# Design review: a minibinder against the regulator GbsR

The target was GbsR, a DNA-binding transcriptional regulator of the MarR family from Flavobacteriaceae. The sequence used may represent a single domain.

Target sequence: MQYDQRLVDLFQDYCAHHELVYHFSPLTAQIYTYIMFNNNRDGVTFDELVEKLNASKSSVSTSLNLLISNNQIEHFNKIDERKRFFRLNPNYITIRLQLIKDLLDREQILSLKMKNYLEEGIINSNNCQGKMNLYIEHLEESISQLTKTIEKLKSTN

Starting binder, 67 residues: MKLTKEEMIAELERAAKELAKLSKRGRYAYLVYGVRIKQQLSNDASEEEVAKVLQSAKDELEEARAQ

Structure prediction before any mutation:
């Protein structure tokens, strides 16, 4: 609009990022990003999301249910209000890091199996073992660092 | 026709919603700034400043519709 286009650029980039890493529809990505950018508020309502996104109630409901099932957002009620509110999960950074760590853990398991098969001669050893060893070392250090950071985040609550 | 400051801000909100329908960029700007711009203009802007912002939004909307 008129004030600071850098914040609009960031919102757009987060929407694209959420589509990529979570495989979200454009609408689900916009809802999640909107909730993220409004995290300083005490929640947003269903009706606000429908109005702001100019989307059907059914499509907004489907997106919210997905985000809740992923633990990316939570819902709550306010005292003396009948409307349900939605907000970012307070642990969303920890949740994101855990997802990254799980992917690296799985890749490490697979990489170690491949290394063993190369050493046993079951698979062609076209001089790729040196790079595989360096990658496995990288995975070990990365997983260790993620584990330490996740534990720090859990103890900071 | 002479609009009050409050009427000009309401007209600006309508223009922003229409721009949001016409482009992805307009929608993202509306999602980021819709409430914040309204509050800032109501609290911090003169009537003359609001009129300039409204005219700029109207010009942008006319240009977008011509395409």
């Amino acid at each position: 609009m008129q004030y600071d286009q850098r914040l609009v650029d960031l919102f757009q980039d987060y929407c694209a990022h959420h589509e990529l890493v979570y495989h979200f529809s454009p609408l689900t990505a916009q809802i999640y990003t909107y909730i993220m950018f409004n995290n300083n508020r005490d929640g947003v309502t269903f009706d606000e999301l429908v109005e702001k996104l100019n989307a059907s109630k059914s499509s907004v409901s489907t997106s919210l249910n997905l985000l809740i099932s992923n633990n990316q957002i939570e819902h709550f009620n306010k005292i003396d209000e009948r409307k349900r509110f939605f907000r970012l999960n307070p642990n969303y950074i920890t949740i994101r890091l855990q997802l990254i760590k799980d992917l690296l853990d799985r890749e490490q398991i697979l990489s170690l199996k491949m290394k063993n098969y190369l050493e046993e001669g079951i698979i062609n050893s076209n001089n790729c073992q040196g790079k595989m060893n360096l990658y496995i070392e990288h995975l070990e250090e990365s997983i260790s660092q993620l584990t330490k950071t996740i534990e720090k985040l859990k103890s900071t609550n | 026709m002479k609009l009050t400051k409050e009427e000009m801000i309401a007209e600006l909100e309508r223009a922003a919603k229409e721009l949001a329908k016409l482009s992805k960029r307009g929608r993202y700007a509306y999602l980021v700034y819709g409430v914040r711009i309204k509050q800032q203009l109501s609290n911090d802007a003169s009537e003359e400043e609001v009129a300039k912002v409204l005219q700029s939004a109207k010009d942008e909307l006319e240009e977008a519709r011509a395409q």

The site was largely helical and drew on three stretches of the target: M1 to C15, Q30 to V44, and E48 to N54. All structures and binding outcomes described here were computed, and none was measured.

A script chose the substitutions, all of them in the binder. Each mutant was made from and compared with the best design so far, called the reference. The first reference was the starting binder, which could not be placed reliably on the target.

## 1. Q39->K + Q40->L

Q39->K + Q40->L was predicted to impair binding. Two neutral, polar residues in binder helix 2 gave way to a positive charge and a hydrophobic side chain. Neither mutant nor reference had a dependable pose, so contacts could not explain the loss.

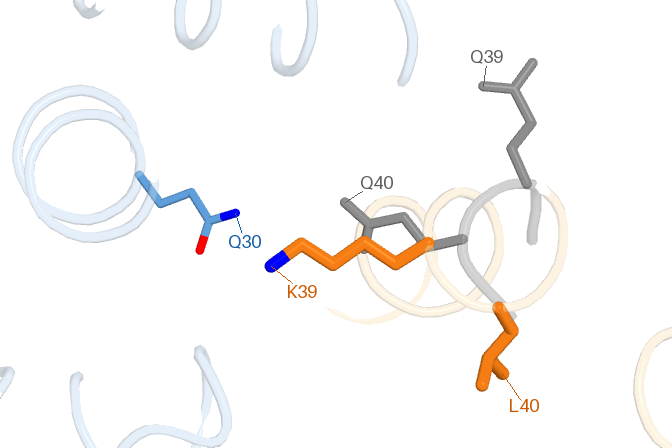
Q39->K + Q40->L near target Q30, with the old binder overlaid on the new pose; old side chains are gray, new ones orange and target residues blue. Here and below, any dashes link polar atoms that lie close in one sampled model; the text goes by what most predictions agree on, which may be fewer bonds.

## 2. Y28->L + L31->K

The Y28->L + L31->K mutant was expected to be a weaker binder. Helix 2 lost an aromatic ring and exchanged a leucine for a charged residue. The reduced hydrophobic surface may have mattered, but the binder's placement remained uncertain.

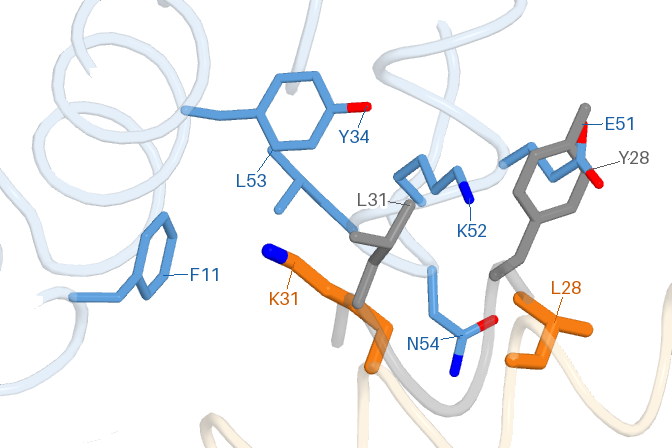
Y28->L + L31->K near target F11, Y34, K52 and L53, with the old binder overlaid on the new pose.

## 3. E13->Q + R25->S

Binding was predicted to be impaired by E13->Q + R25->S. These removed a negative charge from helix 1 and a long, positive side chain from helix 2. Without a trustworthy complex, neither could be tied to a lost interaction.

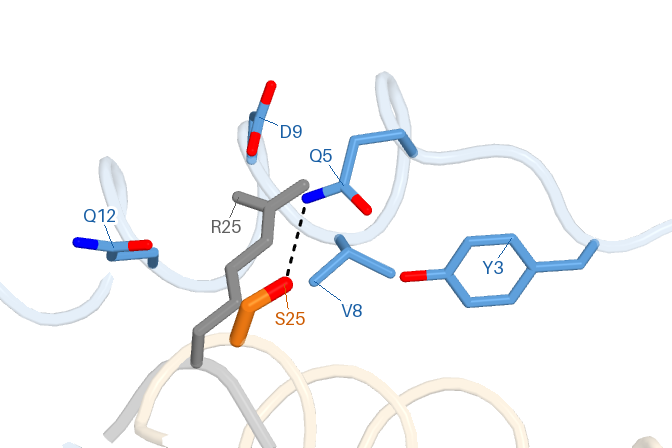
R25->S with target Y3, Q5, V8, D9 and Q12.

## 4. Y30->M + L31->Y

With Y30->M + L31->Y, a weaker binder was expected. The pair in effect moved a bulky ring one position along helix 2. How the binder sat on the target was still unresolved, leaving the cause unknown.

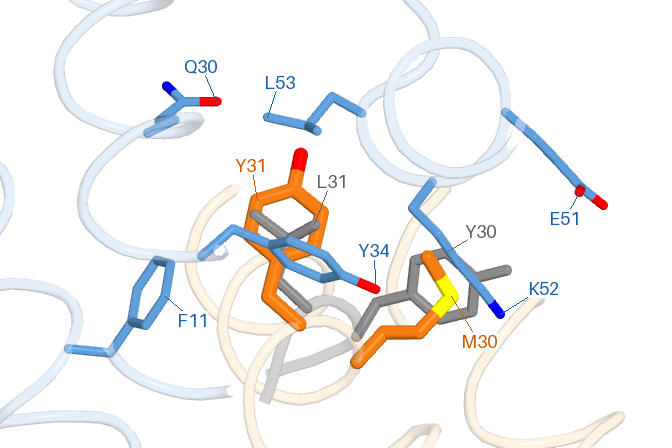
Y30->M + L31->Y with target F11, Y34, K52 and L53.

## 5. V32->W + V53->N

V32->W + V53->N was predicted to impair binding. One valine became a large aromatic residue in helix 2, the other a polar amide in helix 3. Crowding or a less stable fold was plausible, though no reliable contacts supported either reading.

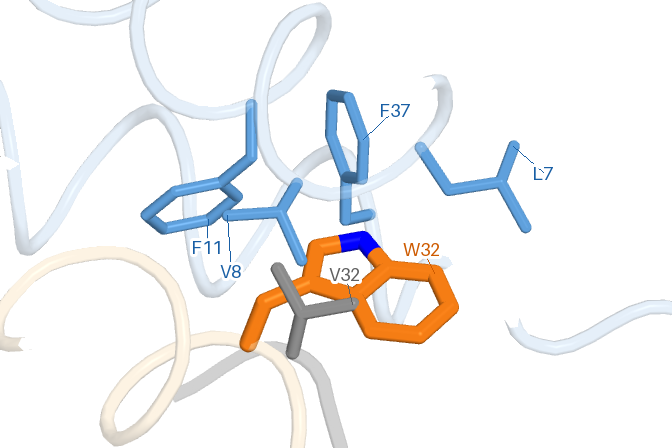
V32->W with target L7, V8, F11 and F37.

## 6. I37->F + A57->V

I37->F + A57->V was predicted to leave binding about the same. Extra hydrophobic bulk in helices 2 and 3 did not settle the pose, and the starting binder remained the reference.

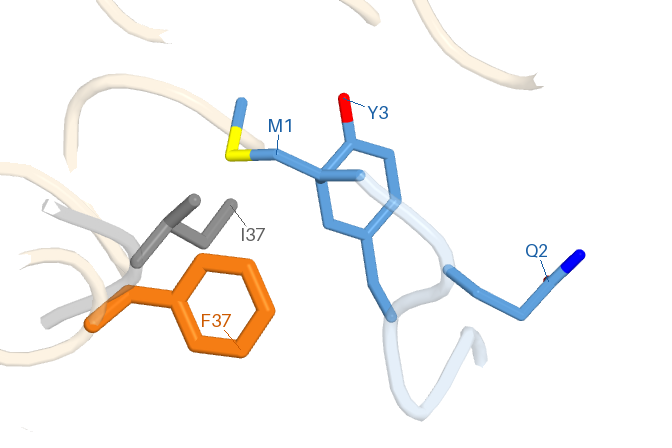
I37->F with target M1, Q2 and Y3.

## 7. V35->A + S42->E

The V35->A + S42->E mutant was expected to be a much stronger binder and became the reference. A well-defined complex emerged, in which binder A35, on helix 2, rested against target Y34 and F37. Binder E42 made no consistent target contact.

The small methyl group may have let the helix settle against those rings, while glutamate may have favored a helical backbone more than serine had. Because the substitutions arrived together, neither could take the credit.

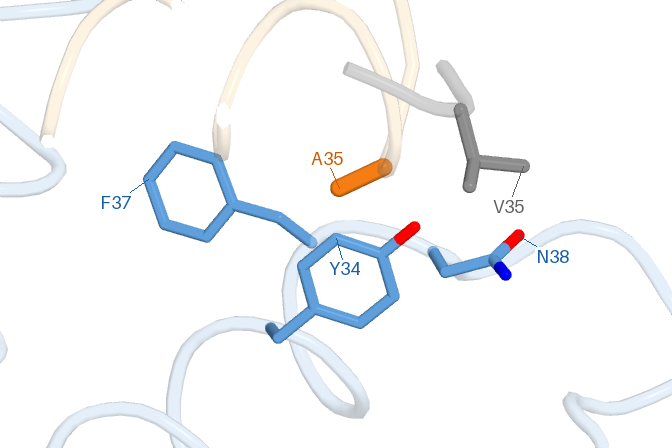
V35->A near target Y34, F37 and N38, with the old binder overlaid on the new pose.

## 8. Y33->F + G34->S

Y33->F + G34->S was predicted to improve binding, and both substitutions were carried forward. Binder G34 had made a backbone hydrogen bond with target Y34; serine instead packed against target Y34 and K52 and hydrogen-bonded to the lysine. Binder Y33 had only grazed target Y3, and F33 had no lasting partner.

Elsewhere, binder V32 gained packing with target F37, while binder Y30 lost its hydrogen bond to target E51. The serine's small polar side chain offered a plausible, though not isolated, explanation for the gain.

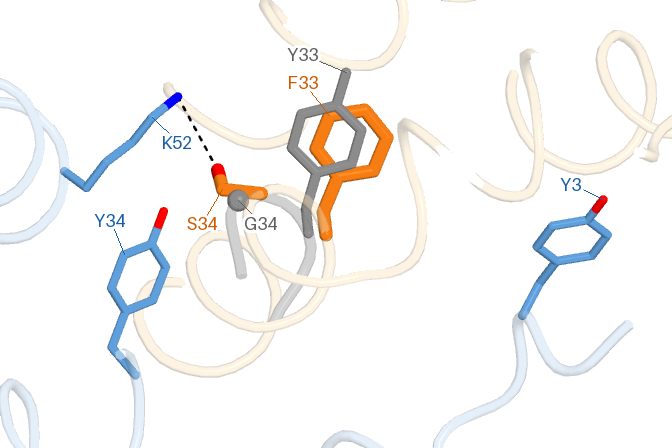
Y33->F + G34->S with target Y3, Y34 and K52.

## 9. A35->G + D44->E

A far weaker binder was expected from A35->G + D44->E. Where alanine had packed against target Y34 and F37, glycine only brushed target Y34 and N38. Packing also disappeared between binder V32 and target F37, and between binder S34 and target Y34.

Loop position 44 had no regular target partner in either form. The likelier cause was therefore glycine, which removed a hydrophobic contact and may have loosened the helix.

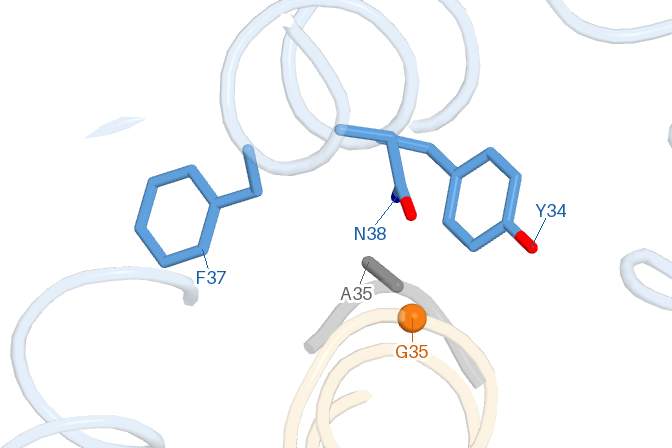
A35->G with target Y34, F37 and N38.

## 10. E13->R + Y30->M + A35->T

E13->R + Y30->M + A35->T was predicted to impair binding severely. Target K52 lost its salt bridge to binder position 13 and its hydrogen bond to position 30, although methionine still lay against it. Binder T35 kept the packing with target F37 but traded target Y34 for packing and a hydrogen bond with target N38.

The pose shifted, bringing binder Y28, F33 and R36 against target C15, D4 and Y3, respectively. Binder R25 lost its hydrogen bonds to target Q5, and binder V32 left target F37. The lost polar interactions may have outweighed the new packing.

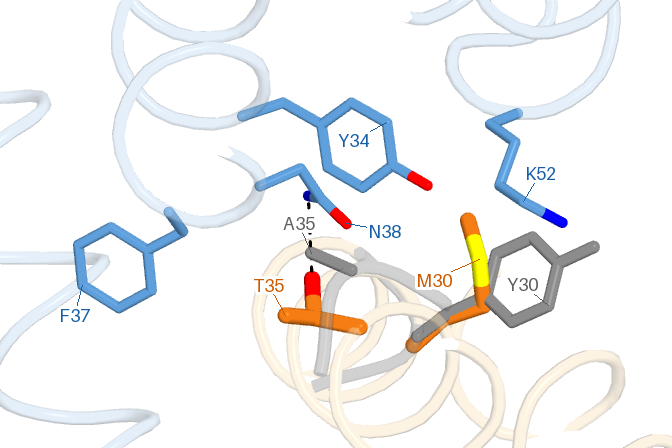
Y30->M + A35->T with target Y34, F37, N38 and K52.

## 11. E13->Y + L31->R + L41->H

The mutant carrying E13->Y + L31->R + L41->H was expected to be a much weaker binder, and it could no longer be placed reliably. In the reference, binder L31 had nestled among target F11, Y34, K52 and L53, binder E13 had paired with target K52, and binder L41 had lacked a steady partner. Arginine probably suited that mostly hydrophobic pocket poorly, especially beside a lysine, though losing the salt bridge may also have contributed.

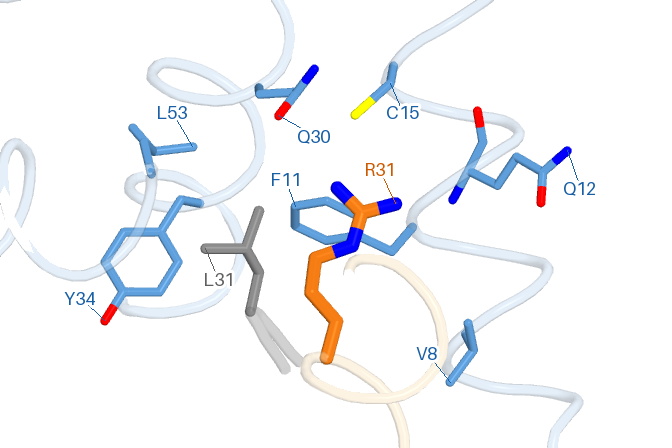
L31->R overlaid on the earlier design's pose, with target F11, Q30, Y34 and L53.

## 12. S34->V + L41->R

S34->V + L41->R was predicted to impair binding greatly, leaving no dependable pose. Binder S34 had fitted against target Y34 and K52. Valine lacked the hydroxyl that bonded to the lysine, and its branched shape may have crowded the site. Binder L41 had not engaged the target, but an effect of arginine on the fold could not be excluded.

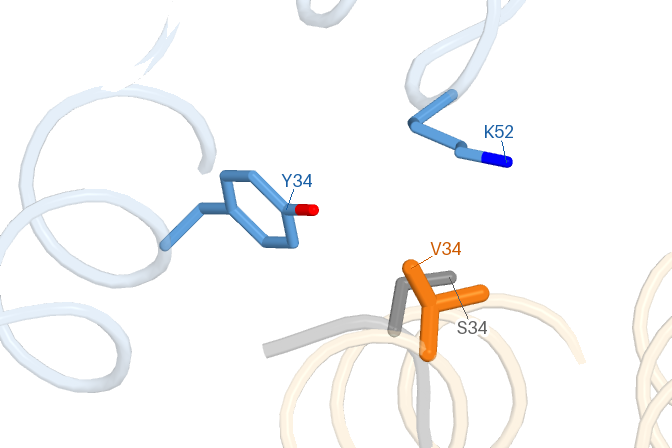
S34->V with target Y34 and K52.

## 13. R25->L + R36->H

With R25->L + R36->H, the design was expected to be a far weaker binder. Binder R25 had hydrogen-bonded to target Q5 and Q12, lain against V8 and formed a salt bridge with D9. Leucine, shorter and uncharged, kept only glancing contacts.

Binder H36 preserved the hydrogen bond to the backbone of target F37 and added packing there, while binder Y28 reached target C15. This pointed to the lost polar network at position 25 as the likelier cause.

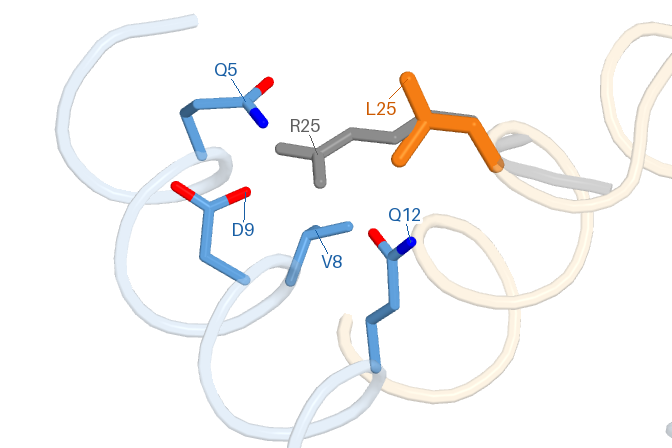
R25->L with target Q5, V8, D9 and Q12.

## 14. Y30->N + S34->A

Y30->N + S34->A was predicted to impair binding sharply. Binder Y30 had packed against and hydrogen-bonded to target K52, whereas asparagine merely skimmed target Y3. Binder A34 still touched target Y34 and K52 but could not supply serine's hydrogen bond, and binder V32 lost target F37. A looser hold on the target lysine was a reasonable explanation.

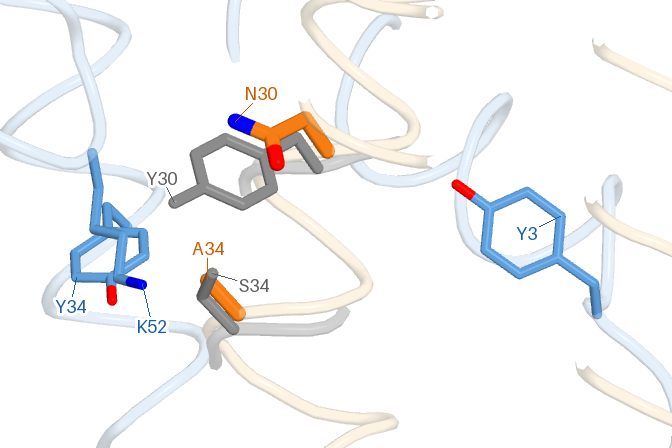
Y30->N + S34->A with target Y3, Y34 and K52.

## 15. E13->D + A35->V + E60->F

A stronger binder was expected from E13->D + A35->V + E60->F, and this mutant became the reference. Binder D13 kept the salt bridge to target K52. Valine, the original residue at position 35, covered target N38 as well as Y34 and F37. On helix 3, where E60 had lacked a stable partner, binder F60 lay against target Q5 and V8.

The pose shifted, and binder R27, Y28 and F33 gained packing with target L53, C15 and D4, respectively. Binder Y30 lost its hydrogen bond to target K52, and binder V32 and R36 lost their contacts with target F37. Broader packing may have driven the gain, and alanine at position 35 was evidently not essential.

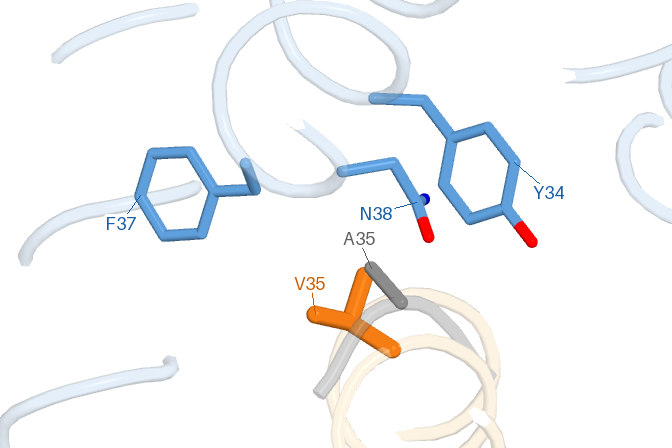
A35->V with target Y34, F37 and N38.

## 16. S34->A + E42->A + E63->K

S34->A + E42->A + E63->K was predicted to impair binding. The substitutions removed hydrogen bonds to target K52, N40 and Q5, respectively, although binder A34 retained its packing. Binder R27 also lost its hold on target L53. Removing the negative charge near target D42, and a new hydrogen bond from binder R25 to target Q12, apparently did not compensate.

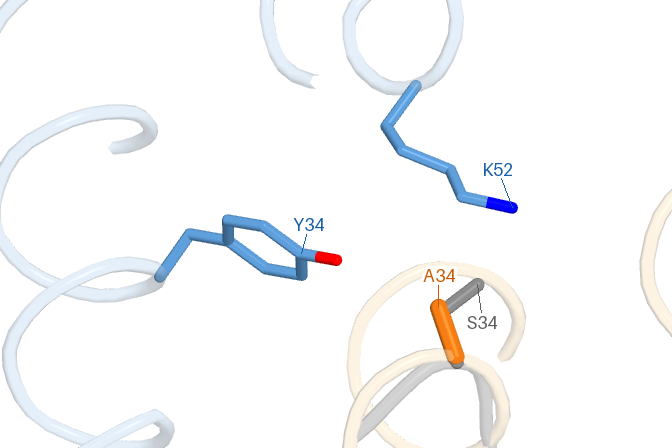
S34->A with target Y34 and K52.

## 17. L31->N + F60->E

The L31->N + F60->E mutant was expected to be a much weaker binder, and its placement became uncertain. Polar side chains replaced the leucine seated among target F11, Y34, K52 and L53 and the ring lying on target Q5 and V8. Since earlier references had held a defined pose with E60, the asparagine was the stronger suspect.

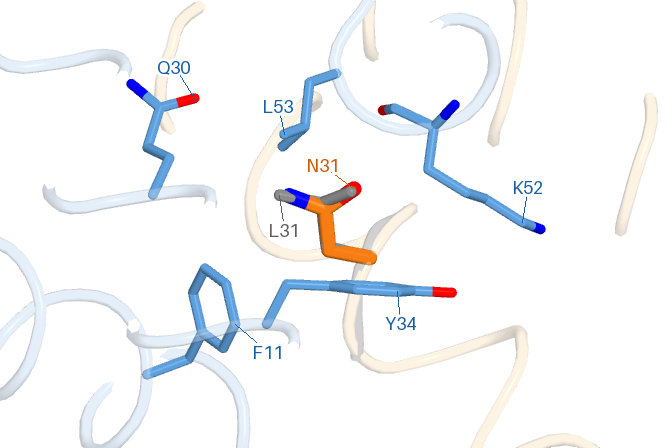
L31->N with target F11, Q30, Y34, K52 and L53.

## 18. R25->F + Y30->S

Binding was predicted to be impaired by R25->F + Y30->S. Binder F25 still packed against target V8 but lost arginine's salt bridge to target D9 and hydrogen bond to target Q5. Serine at position 30 no longer reached target K52, and binder E63 lost its bond to target Q5.

Binder K17 gained a salt bridge with target E51, and binder F60 gained packing with target M1 and D4. These may have softened the loss.

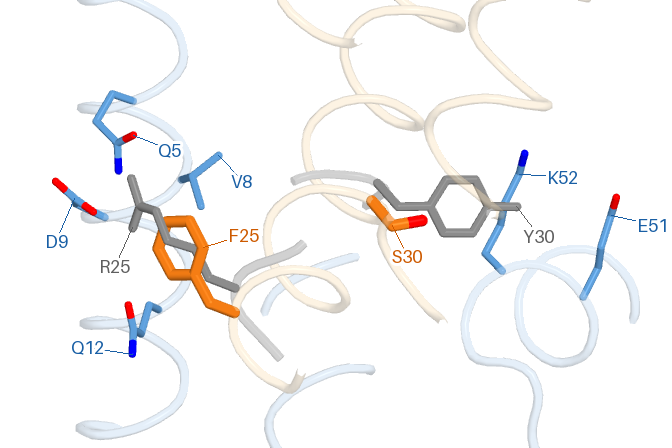
R25->F + Y30->S with target Q5, V8, D9, Q12, E51 and K52.

## What the target favored

The best design was mutant 15, expected to be a far stronger binder than the start. Its net changes were E13->D + Y33->F + G34->S + S42->E + E60->F.

Final binder: MKLTKEEMIAELDRAAKELAKLSKRGRYAYLVFSVRIKQQLENDASEEEVAKVLQSAKDFLEEARAQ

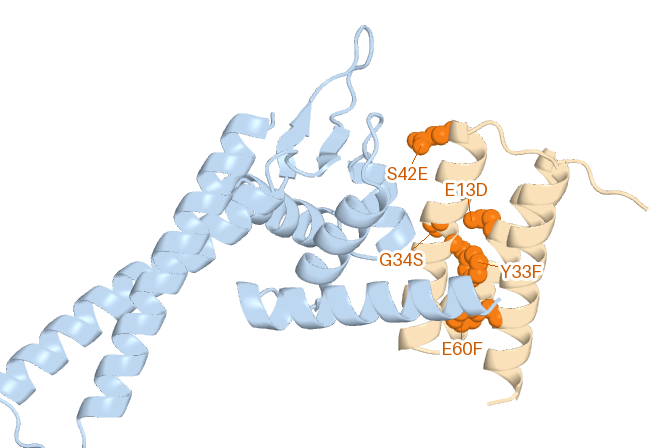
The final complex, with the target pale blue, the binder pale orange and side chains that differ from the start as orange spheres.

The predictions favored a hydrophobic face on binder helix 2, although every mutant combined substitutions, so preferences at single positions remained inferences. Binder L31 filled the pocket formed by target F11, Y34, K52 and L53, with binder Y28 and V32 also meeting target F11. Alanine or valine at position 35 covered target Y34 and F37, and binder F60 extended the packing from helix 3.

Around this core, the predictions favored polar partners. Target K52 was best served by an acidic residue at binder position 13, tyrosine at 30 and serine at 34. Binder R25 matched target Q5, V8 and D9 with its length and positive charge. At the edges, binder R36 and K38 paired with target D4 and E48, and binder E42 and E63 hydrogen-bonded to target N40 and Q5.

The predictions argued against charged or polar residues at position 31, glycine or threonine at 35, replacing R25 or Y30, and giving up the acid at 13 or the hydroxyl at 34.